Editing an antibody Fv against an Anaerobacillus DUF2642 protein

The target is a DUF2642 domain-containing protein from Anaerobacillus, or possibly one domain of it.

Target sequence: MNPLKKLKENSTSVSLELKIPYRGLTSVYGTILDIDEEKHSLLFYTVDFHVVEHFNLKDIDHITAGNQILSFIFVKD

Starting Fv, with the heavy and light chains each numbered sequentially: VH: QVKLVQSGAEVKKPGASVKVSCKASGYTFTDYIYAWVRQAPGQGLEWIGEIDPANGKTNYAQKFQGRATMTADTSTSTVYMELSSLRSEDTAVYYCARANKPIIKMGVWGQGTTVTVSS VL: DIQMTQSPSSLSASVGDRVTITCQASQDIRKFLNWYQQKPGKAPKLLIYYTYILHSGVPSRFSGSGSGTDYTFTISSLQPEDIATYYCQQSYDPPLTFGGGTKVEIK

Predicted structure:
């Protein structure tokens, strides 16, 4: 199971470090609700905005969970 | 093994207080929020409140404000709920549950603690 | 406080039937709605969170849908082991209130 599934299962709060800003932020804090492996996307709850958003993995540079950093090695465009 | 184990059944008189414990094991205690939910005989589920053990922050339903007190002991991975000024309508099974941070779901439940309030 | 109105309060169905339970919130809860199963003498068990996402290990005959204030829980083919009381719960804003429950029985 990849590290993303572990973060979803543990429901640990993380920061998405984005390649392109989301609502003016390049770092979005929240929780992974679901993972779409076929579309390479996350269903993510954003704490700052209190909304759920879809993020494509290609638009995420890395994820910070506490002092751990996860870089994506998934196929990108 | 992820587990919540609650203290044993209590019988109390009206006006007394009760303190129920809920010991967590098998994971990092402070990564989660802990909720207390009760169920009177033949009735539905009623949310009492929650505590974040990392910072001690609590939220209580208005019905329980001033009567319920939730605390956490990180050294023993244990949360507590104390209910004061007990009445017969406080007779219920009291559950603790582990909730995700931030507020999403309650995925792990204790076995329940029966509290009976009678004269 | 957000009030949760769940209906019906009880129902009776045959094995294999489709069962539908509804839950209405007193305000928009933005799909932050969970479903729990409770059998007599047992703690509740999480089935569904965020309206439609199955909790780990939950059979696929259970499903959820909805948005805004109106939410639906479905058992596509009722099994004997599904006899229980089902509760919705909003997780949008504390206090995290529950619906009144729906007792499901086999007729």
């Amino acid at each position: 199971m990849n590290p993303l599934k572990k973060l979803k299962e543990n429901s640990t709060s993380v920061s998405l470090e984005l390649k392109i800003p989301y609502r003016g932020l390049t770092s979005v804090y929240g929780t992974i609700l679901d993972i779409d492996e076929e579309k390479h996307s996350l269903l993510f709850y954003t704490v700052d905005f209190h909304v759920v958003e879809h993020f494509n993995l290609k638009d995420i540079d890395h994820i910070t969970a506490g002092n751990q950093i996860l870089s994506f090695i998934f196929v990108k465009d | 093994q992820v587990k919540l184990v609650q203290s044993g059944a209590e019988v109390k008189k009206p006006g007394a207080s009760v303190k129920v414990s809920c010991k967590a094991s098998g994971y990092t205690f402070t990564d989660y929020i802990y909720a207390w939910v009760r169920q009177a005989p033949g009735q539905g589920l009623e949310w009492i409140g929650e505590i974040d053990p990392a910072n001690g922050k609590t939220n209580y339903a208005q019905k329980f404000q001033g009567r319920a007190t939730m605390t956490a002991d990180t050294s023993t991975s244990t949360v507590y709920m104390e209910l004061s000024s007990l009445r017969s309508e406080d007779t219920a099974v009291y559950y603790c549950a582990r909730a995700n941070k931030p507020i999403i779901k309650m995925g792990v439940w204790g076995q329940g603690t029966t509290v009976t309030v009678s004269s | 406080d957000i009030q949760m109105t769940q209906s019906p309060s009880s129902l009776s169905a045959s094995v294999g039937d489709r069962v539908t339970i509804t839950c209405q919130a007193s305000q928009d809860i933005r799909k932050f709605l969970n479903w729990y199963q409770q059998k007599p003498g047992k703690a509740p068990k999480l089935l569904i969170y965020y309206t439609y996402i199955l909790h780990s290990g939950v059979p696929s005959r259970f499903s959820g849908s909805g948005s805004g204030t109106d939410y639906t829980f479905t058992i596509s083919s009722l099994q004997p082991e599904d006899i229980a009381t089902y509760y919705c719960q909003q997780s949008y804003d504390p206090p995290l209130t529950f619906g009144g429950g729906t007792k499901v029985e086999i007729k």

All structures and binding outcomes here are computed predictions, and none has been measured in the laboratory.

The first candidate carries heavy P102A and is predicted to bind more weakly than the starting Fv. Heavy Pro102, in CDR-H3, rests against target Tyr45 and Val47. With alanine there, the model cannot place the antibody with confidence. Losing the ring changes both the nonpolar surface and the backbone's preferences, and either could be responsible. The starting Fv remains the parent sequence, the best design so far and the one that receives the next edit.

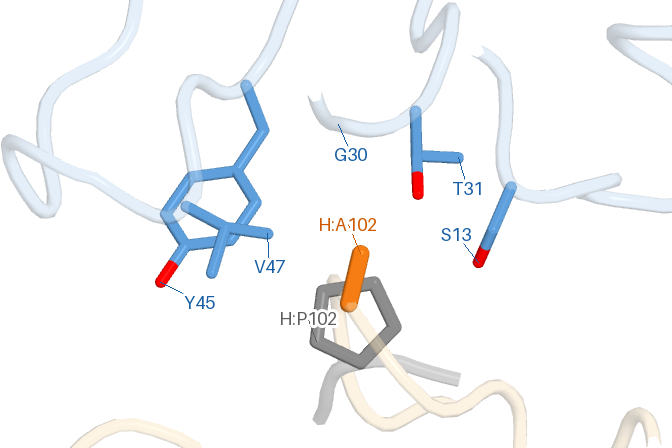
Heavy P102A near target Tyr45 and Val47, with the old side chain in gray, the new one in orange and target residues in blue. The close-ups each come from a single predicted structure, whose polar contacts are dashed; the discussion ignores those that don't recur across predictions.

Heavy N100F + P102S is expected to reduce affinity. In the parent sequence, heavy Asn100 of CDR-H3 lies against target Ser11 and hydrogen bonds to it. Phenylalanine is bulkier and cannot make that bond, while serine puts a polar group where proline meets Tyr45 and Val47. No reliable complex emerges, and the effects of the two edits cannot be separated. Both are dropped.

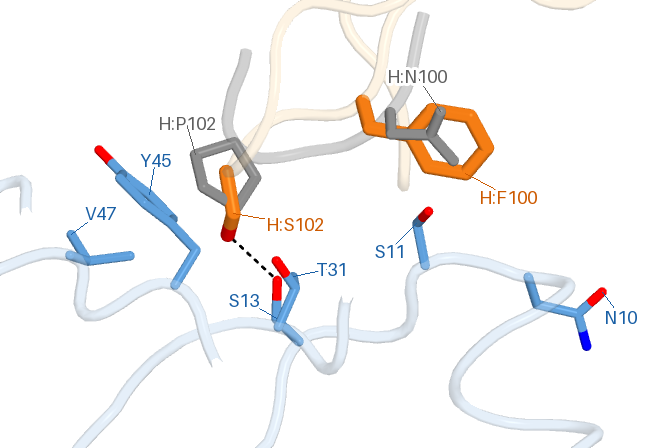
Heavy N100F + P102S with target Asn10, Ser11, Tyr45 and Val47.

With light Y50S, the antibody is less likely to bind, by the model. Light Tyr50, in CDR-L2, covers a hydrophobic patch formed by target Leu33, Leu43 and Val52. Serine is probably too short and polar to do the same, although the candidate's placement is too uncertain to show its contacts. Tyrosine stays.

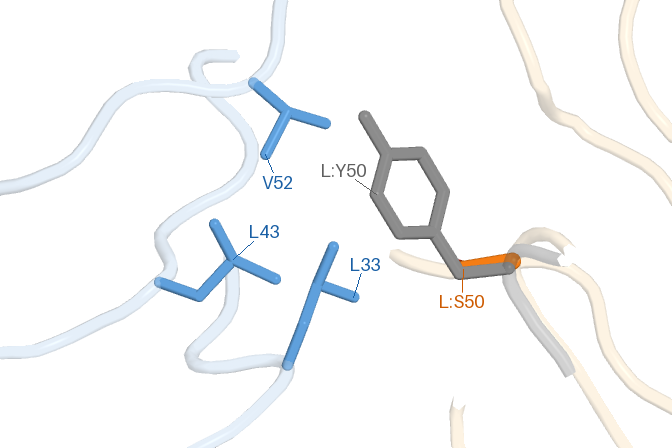
Light Y50S laid onto the parent's pose, beside target Leu33, Leu43 and Val52.

Light Y50I, at the same position, is expected to give a weaker binder than the parent sequence. Isoleucine is nonpolar, like the patch under the tyrosine, yet the model again finds no dependable binding arrangement. This suggests that hydrophobicity alone is insufficient, and that the reach and flat face of the ring matter. The edit is discarded.

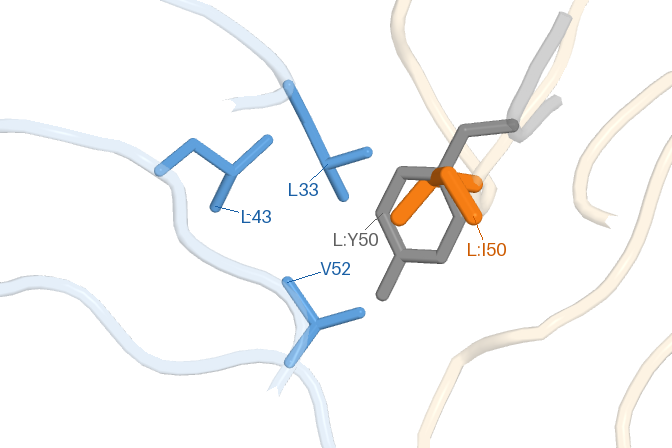
Light Y50I beside target Leu33, Leu43 and Val52.

The next candidate, heavy P102G, is predicted to bind more tightly. Glycine gives up proline's packing against target Tyr45 and Val47 and only grazes Tyr45 and His50. The gains appear elsewhere: heavy Tyr32 in CDR-H1 now leans on target Ser11, and heavy Asn100 hydrogen bonds to target Thr31. Glycine allows backbone angles that are unfavorable for both proline and alanine, so it may let the loop settle in a way that P102A does not. This candidate becomes the parent sequence.

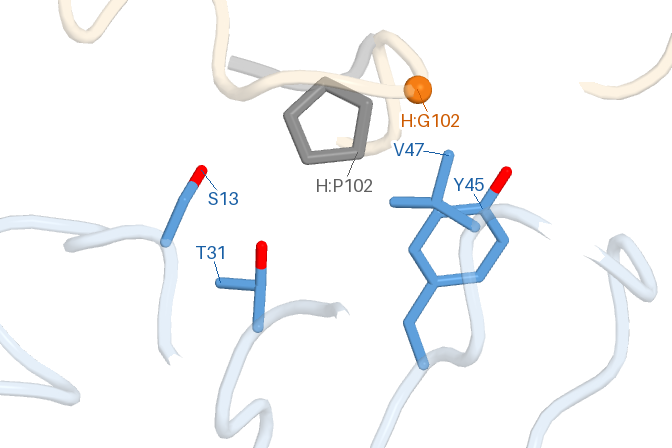
Heavy P102G with target Ser13, Thr31, Tyr45 and Val47.

Heavy N100W + G102A is expected to reduce affinity sharply. The pair removes the asparagine that bonds to target Thr31 and the glycine that skims Tyr45 and His50, leaving no trustworthy model of the complex. A large indole may crowd the site while alanine restricts the loop, but neither edit is tested alone on this parent. Neither is kept.

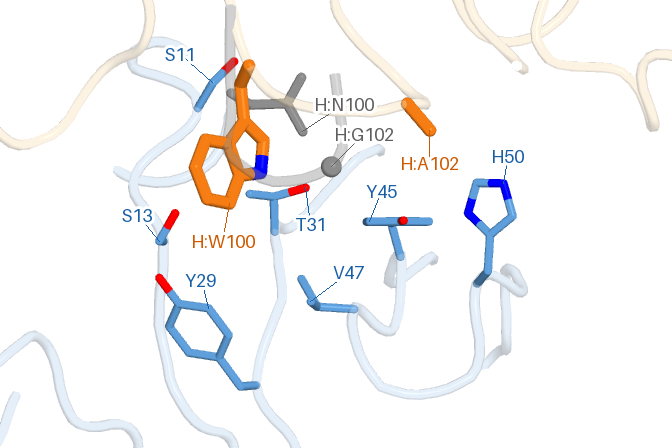
Heavy N100W + G102A near target Ser11, Thr31, Tyr45 and His50.

Heavy I103L makes the antibody far less likely to bind, by the model. Heavy Ile103 in CDR-H3 has no consistent contact with the target, and the leucine candidate cannot be positioned reliably, so contacts do not explain the result. Isoleucine branches closer to the backbone than leucine and may help to shape the loop. The parent sequence is unchanged.

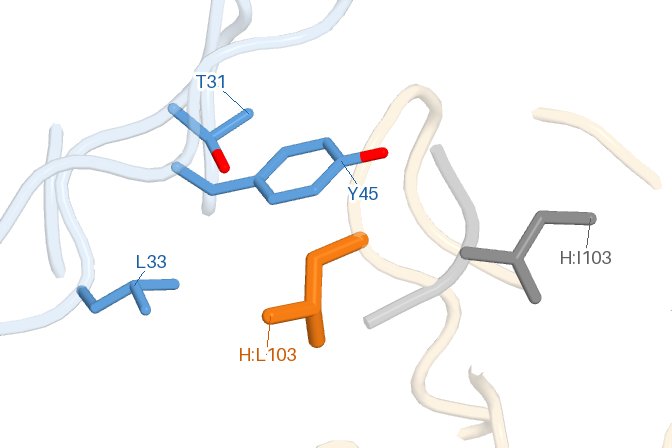
Heavy I103L with target Thr31, Leu33 and Tyr45.

The candidate with heavy K105E is predicted to bind much more weakly. In the parent sequence, heavy Lys105 of CDR-H3 hydrogen bonds to target Ser11. Glutamate is shorter, has the opposite charge and cannot donate that bond. Repulsion from nearby target Glu9 is also possible, though there is no convincing bound structure in which to check it. The edit is set aside.

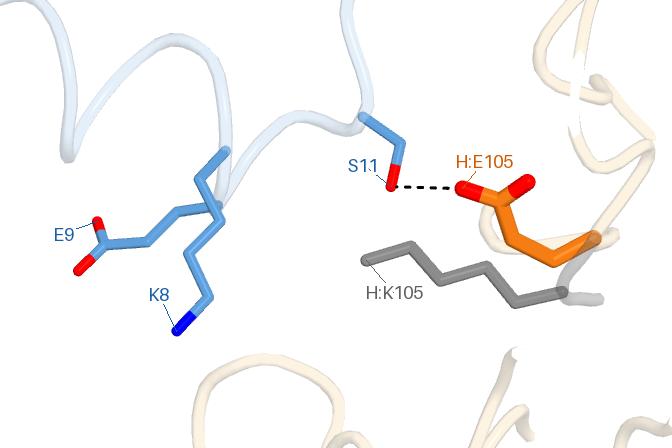
Heavy K105E near target Lys8, Glu9 and Ser11.

Light F32I is expected to yield a far weaker binder. Light Phe32, in CDR-L1, nestles among target Tyr45, His50 and Val52, whereas the isoleucine candidate has no well-defined position on the target. A smaller, branched side chain probably cannot span two rings and a valine as the phenyl group does. Phenylalanine is retained.

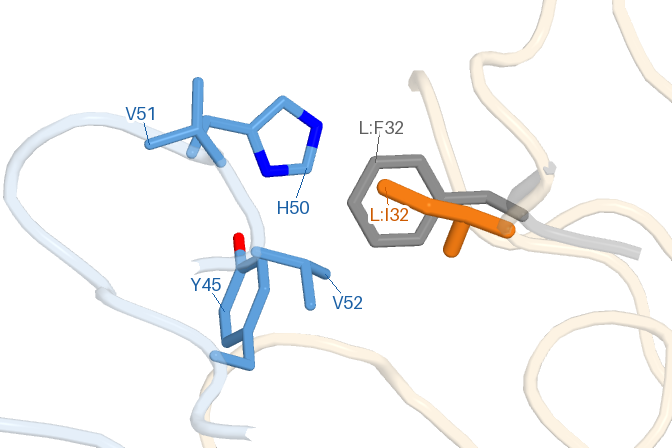
Light F32I beside target Tyr45, His50, Val51 and Val52.

With heavy K101W, predicted affinity falls steeply. Heavy Lys101 in CDR-H3 makes only glancing contact with target Ser13, Tyr29, Thr31, Tyr45 and Val47, and with tryptophan the model loses confidence in the complex. Light contact need not mean spare room: a flexible lysine may fit where a rigid indole cannot. Lysine stays.

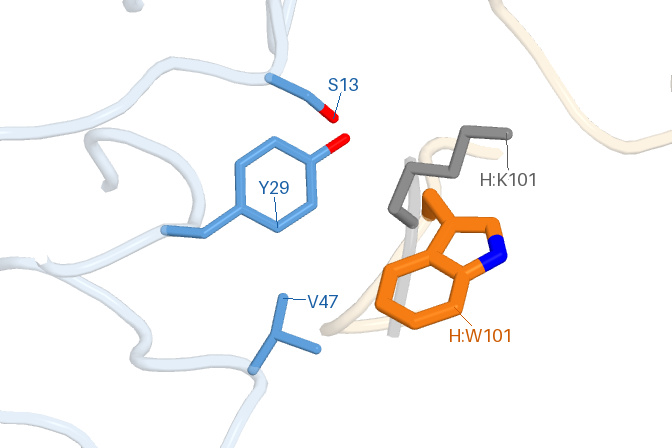
Heavy K101W with target Ser13, Tyr29 and Val47.

Heavy N100P is expected to enhance affinity. Asparagine's hydrogen bond to target Thr31 gives way to a proline ring seated against both Ser11 and Thr31. The compact ring seems to suit these small side chains, and its restricted backbone may steady CDR-H3, which could outweigh the lost bond. The parent sequence now carries heavy N100P + P102G.

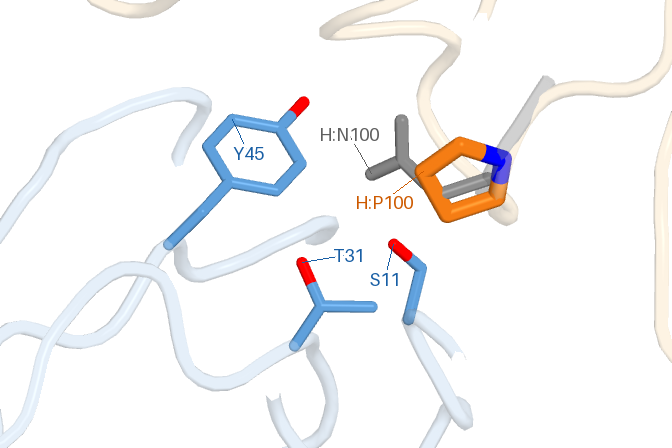
Heavy N100P near target Ser11, Thr31 and Tyr45.

The heavy K101S candidate is predicted to bind more weakly than this new parent, in which heavy Lys101 lies along target Tyr29. Serine still touches Tyr29, adds a hydrogen bond to it, and bonds through its backbone to target Ser13. These contacts do not account for the decline, and they show that added hydrogen bonds need not improve a prediction. The edit is not carried forward.

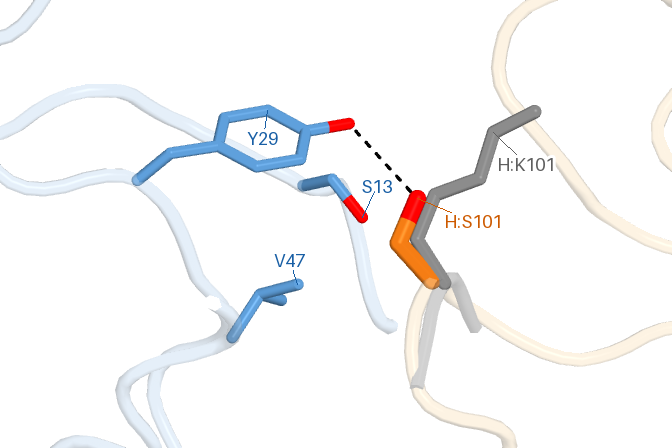
Heavy K101S with target Ser13, Tyr29 and Val47.

Heavy K105L + light Y92D is expected to make a much stronger binder. Heavy Leu105 loses lysine's hydrogen bond to target Ser11 and only brushes that residue. In CDR-L3, light Asp92 keeps the backbone hydrogen bond to target His50 but lacks tyrosine's packing against it. Elsewhere, heavy Tyr32 shifts its packing from target Ser11 to Thr12, to which it also hydrogen bonds, and the backbone of heavy Lys101 gains a bond to target Ser13.

Both edited sites lose direct contact, so the benefit may come from a better seating of the heavy chain along this target loop. Neither edit can take the credit alone. The lysine's bond to Ser11 is dispensable here, which suggests that its loss is not the whole explanation for K105E. Both edits join the parent sequence.

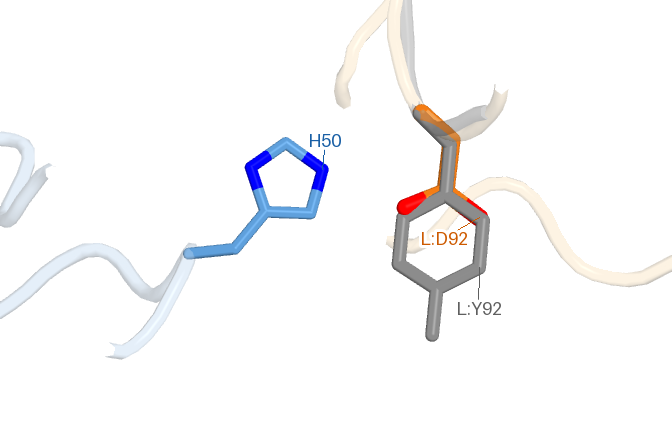
Light Y92D beside target His50.

Heavy P100I leaves the antibody less likely to bind, by the model. Isoleucine meets target Ser11 and Thr31 as proline does, but heavy Tyr32 loses its bond and packing with target Thr12, and heavy Lys101 loses its backbone bond to target Ser13. Proline therefore seems to contribute a loop shape that positions its neighbors, beyond supplying nonpolar surface. It is retained.

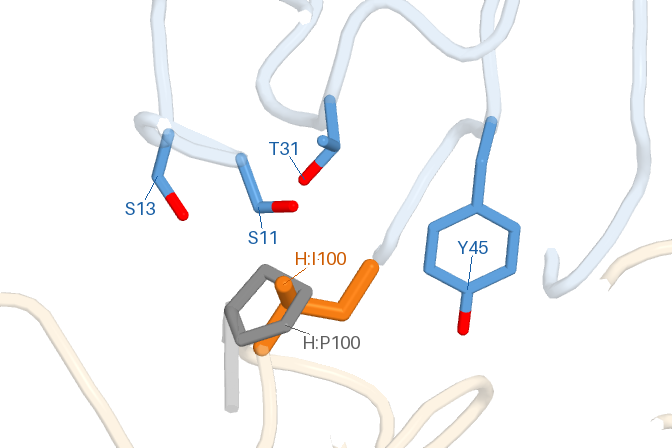
Heavy P100I with target Ser11, Ser13, Thr31 and Tyr45.

The candidate with heavy I104W + light Y50V is predicted to bind far more weakly. Heavy Ile104 in CDR-H3 presses against target Tyr45, whereas tryptophan only skims His50. Light Val50 reaches target Leu33 but leaves Leu43 and Val52 uncovered. CDR-H3 appears to rearrange: heavy Gly102 gains a backbone bond to Tyr45 and heavy Ile103 settles against it, while heavy Tyr32 loses its packing with Thr12 and heavy Lys101 its bond and packing with Ser13. Valine's poor coverage agrees with the earlier edits at light position 50, but either edit could drive the decline. Both are dropped.

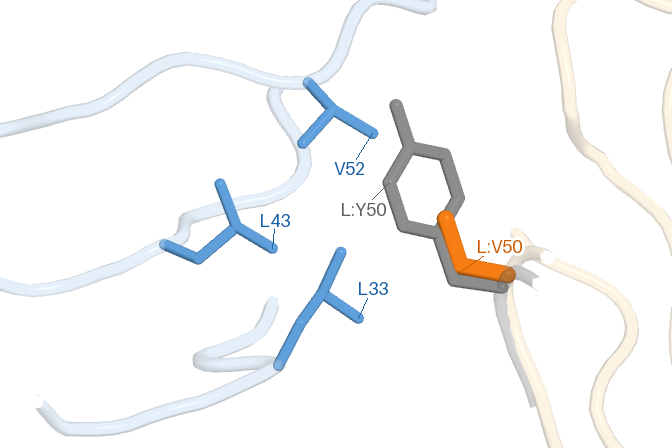
Light Y50V beside target Leu33, Leu43 and Val52.

The best design overall carries heavy N100P + P102G + K105L and light Y92D. It is expected to be a much stronger binder than the starting Fv, and its interface is modelled with confidence.

Final sequence: VH: QVKLVQSGAEVKKPGASVKVSCKASGYTFTDYIYAWVRQAPGQGLEWIGEIDPANGKTNYAQKFQGRATMTADTSTSTVYMELSSLRSEDTAVYYCARAPKGIILMGVWGQGTTVTVSS VL: DIQMTQSPSSLSASVGDRVTITCQASQDIRKFLNWYQQKPGKAPKLLIYYTYILHSGVPSRFSGSGSGTDYTFTISSLQPEDIATYYCQQSDDPPLTFGGGTKVEIK

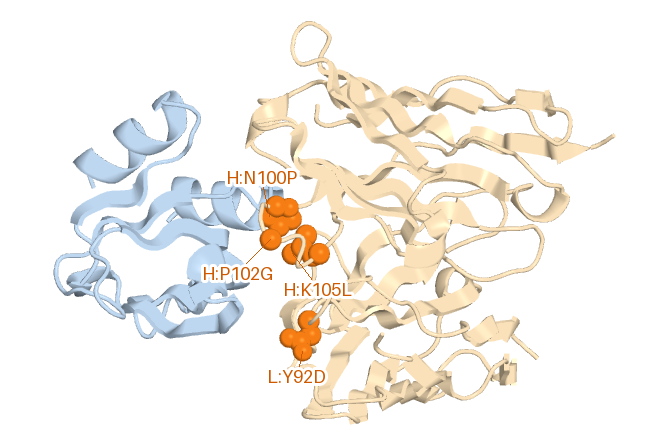
The whole final complex, with the target in pale blue, the antibody in pale orange and side chains that differ from the start as orange spheres.

Against this target, the predictions favor aromatic side chains on the light chain facing the target's strands. Light Tyr50 covers target Leu33, Leu43 and Val52, and light Phe32 meets target Tyr45, His50, Val51 and Val52. Around them, light Tyr49 and Ile53 contact target Leu33, while light Arg30 and the backbone of light Asp92 hydrogen bond to target His50.

On the heavy chain, they favor a CDR-H3 with compact proline at 100 against target Ser11 and Thr31, lysine at 101 along Ser13 and Tyr29, glycine at 102, and isoleucines at 103 and 104, the latter against Tyr45. Heavy Tyr32 and Arg98 bond to the backbone of target Asn10, and Tyr32 also engages Thr12. Heavy Leu105 and light Asp92 are supported only as a pair.

The predictions argue against smaller replacements for light Phe32 and Tyr50, and against isoleucine at heavy 100, tryptophan or serine at 101, alanine at 102, leucine at 103 and glutamate at 105. Large aromatics at heavy 100 and 104 also fare poorly, though they are tested only alongside other edits. Overall, the favored designs keep the light chain's aromatic packing and let CDR-H3 sit closely along the target from Asn10 to Ser13.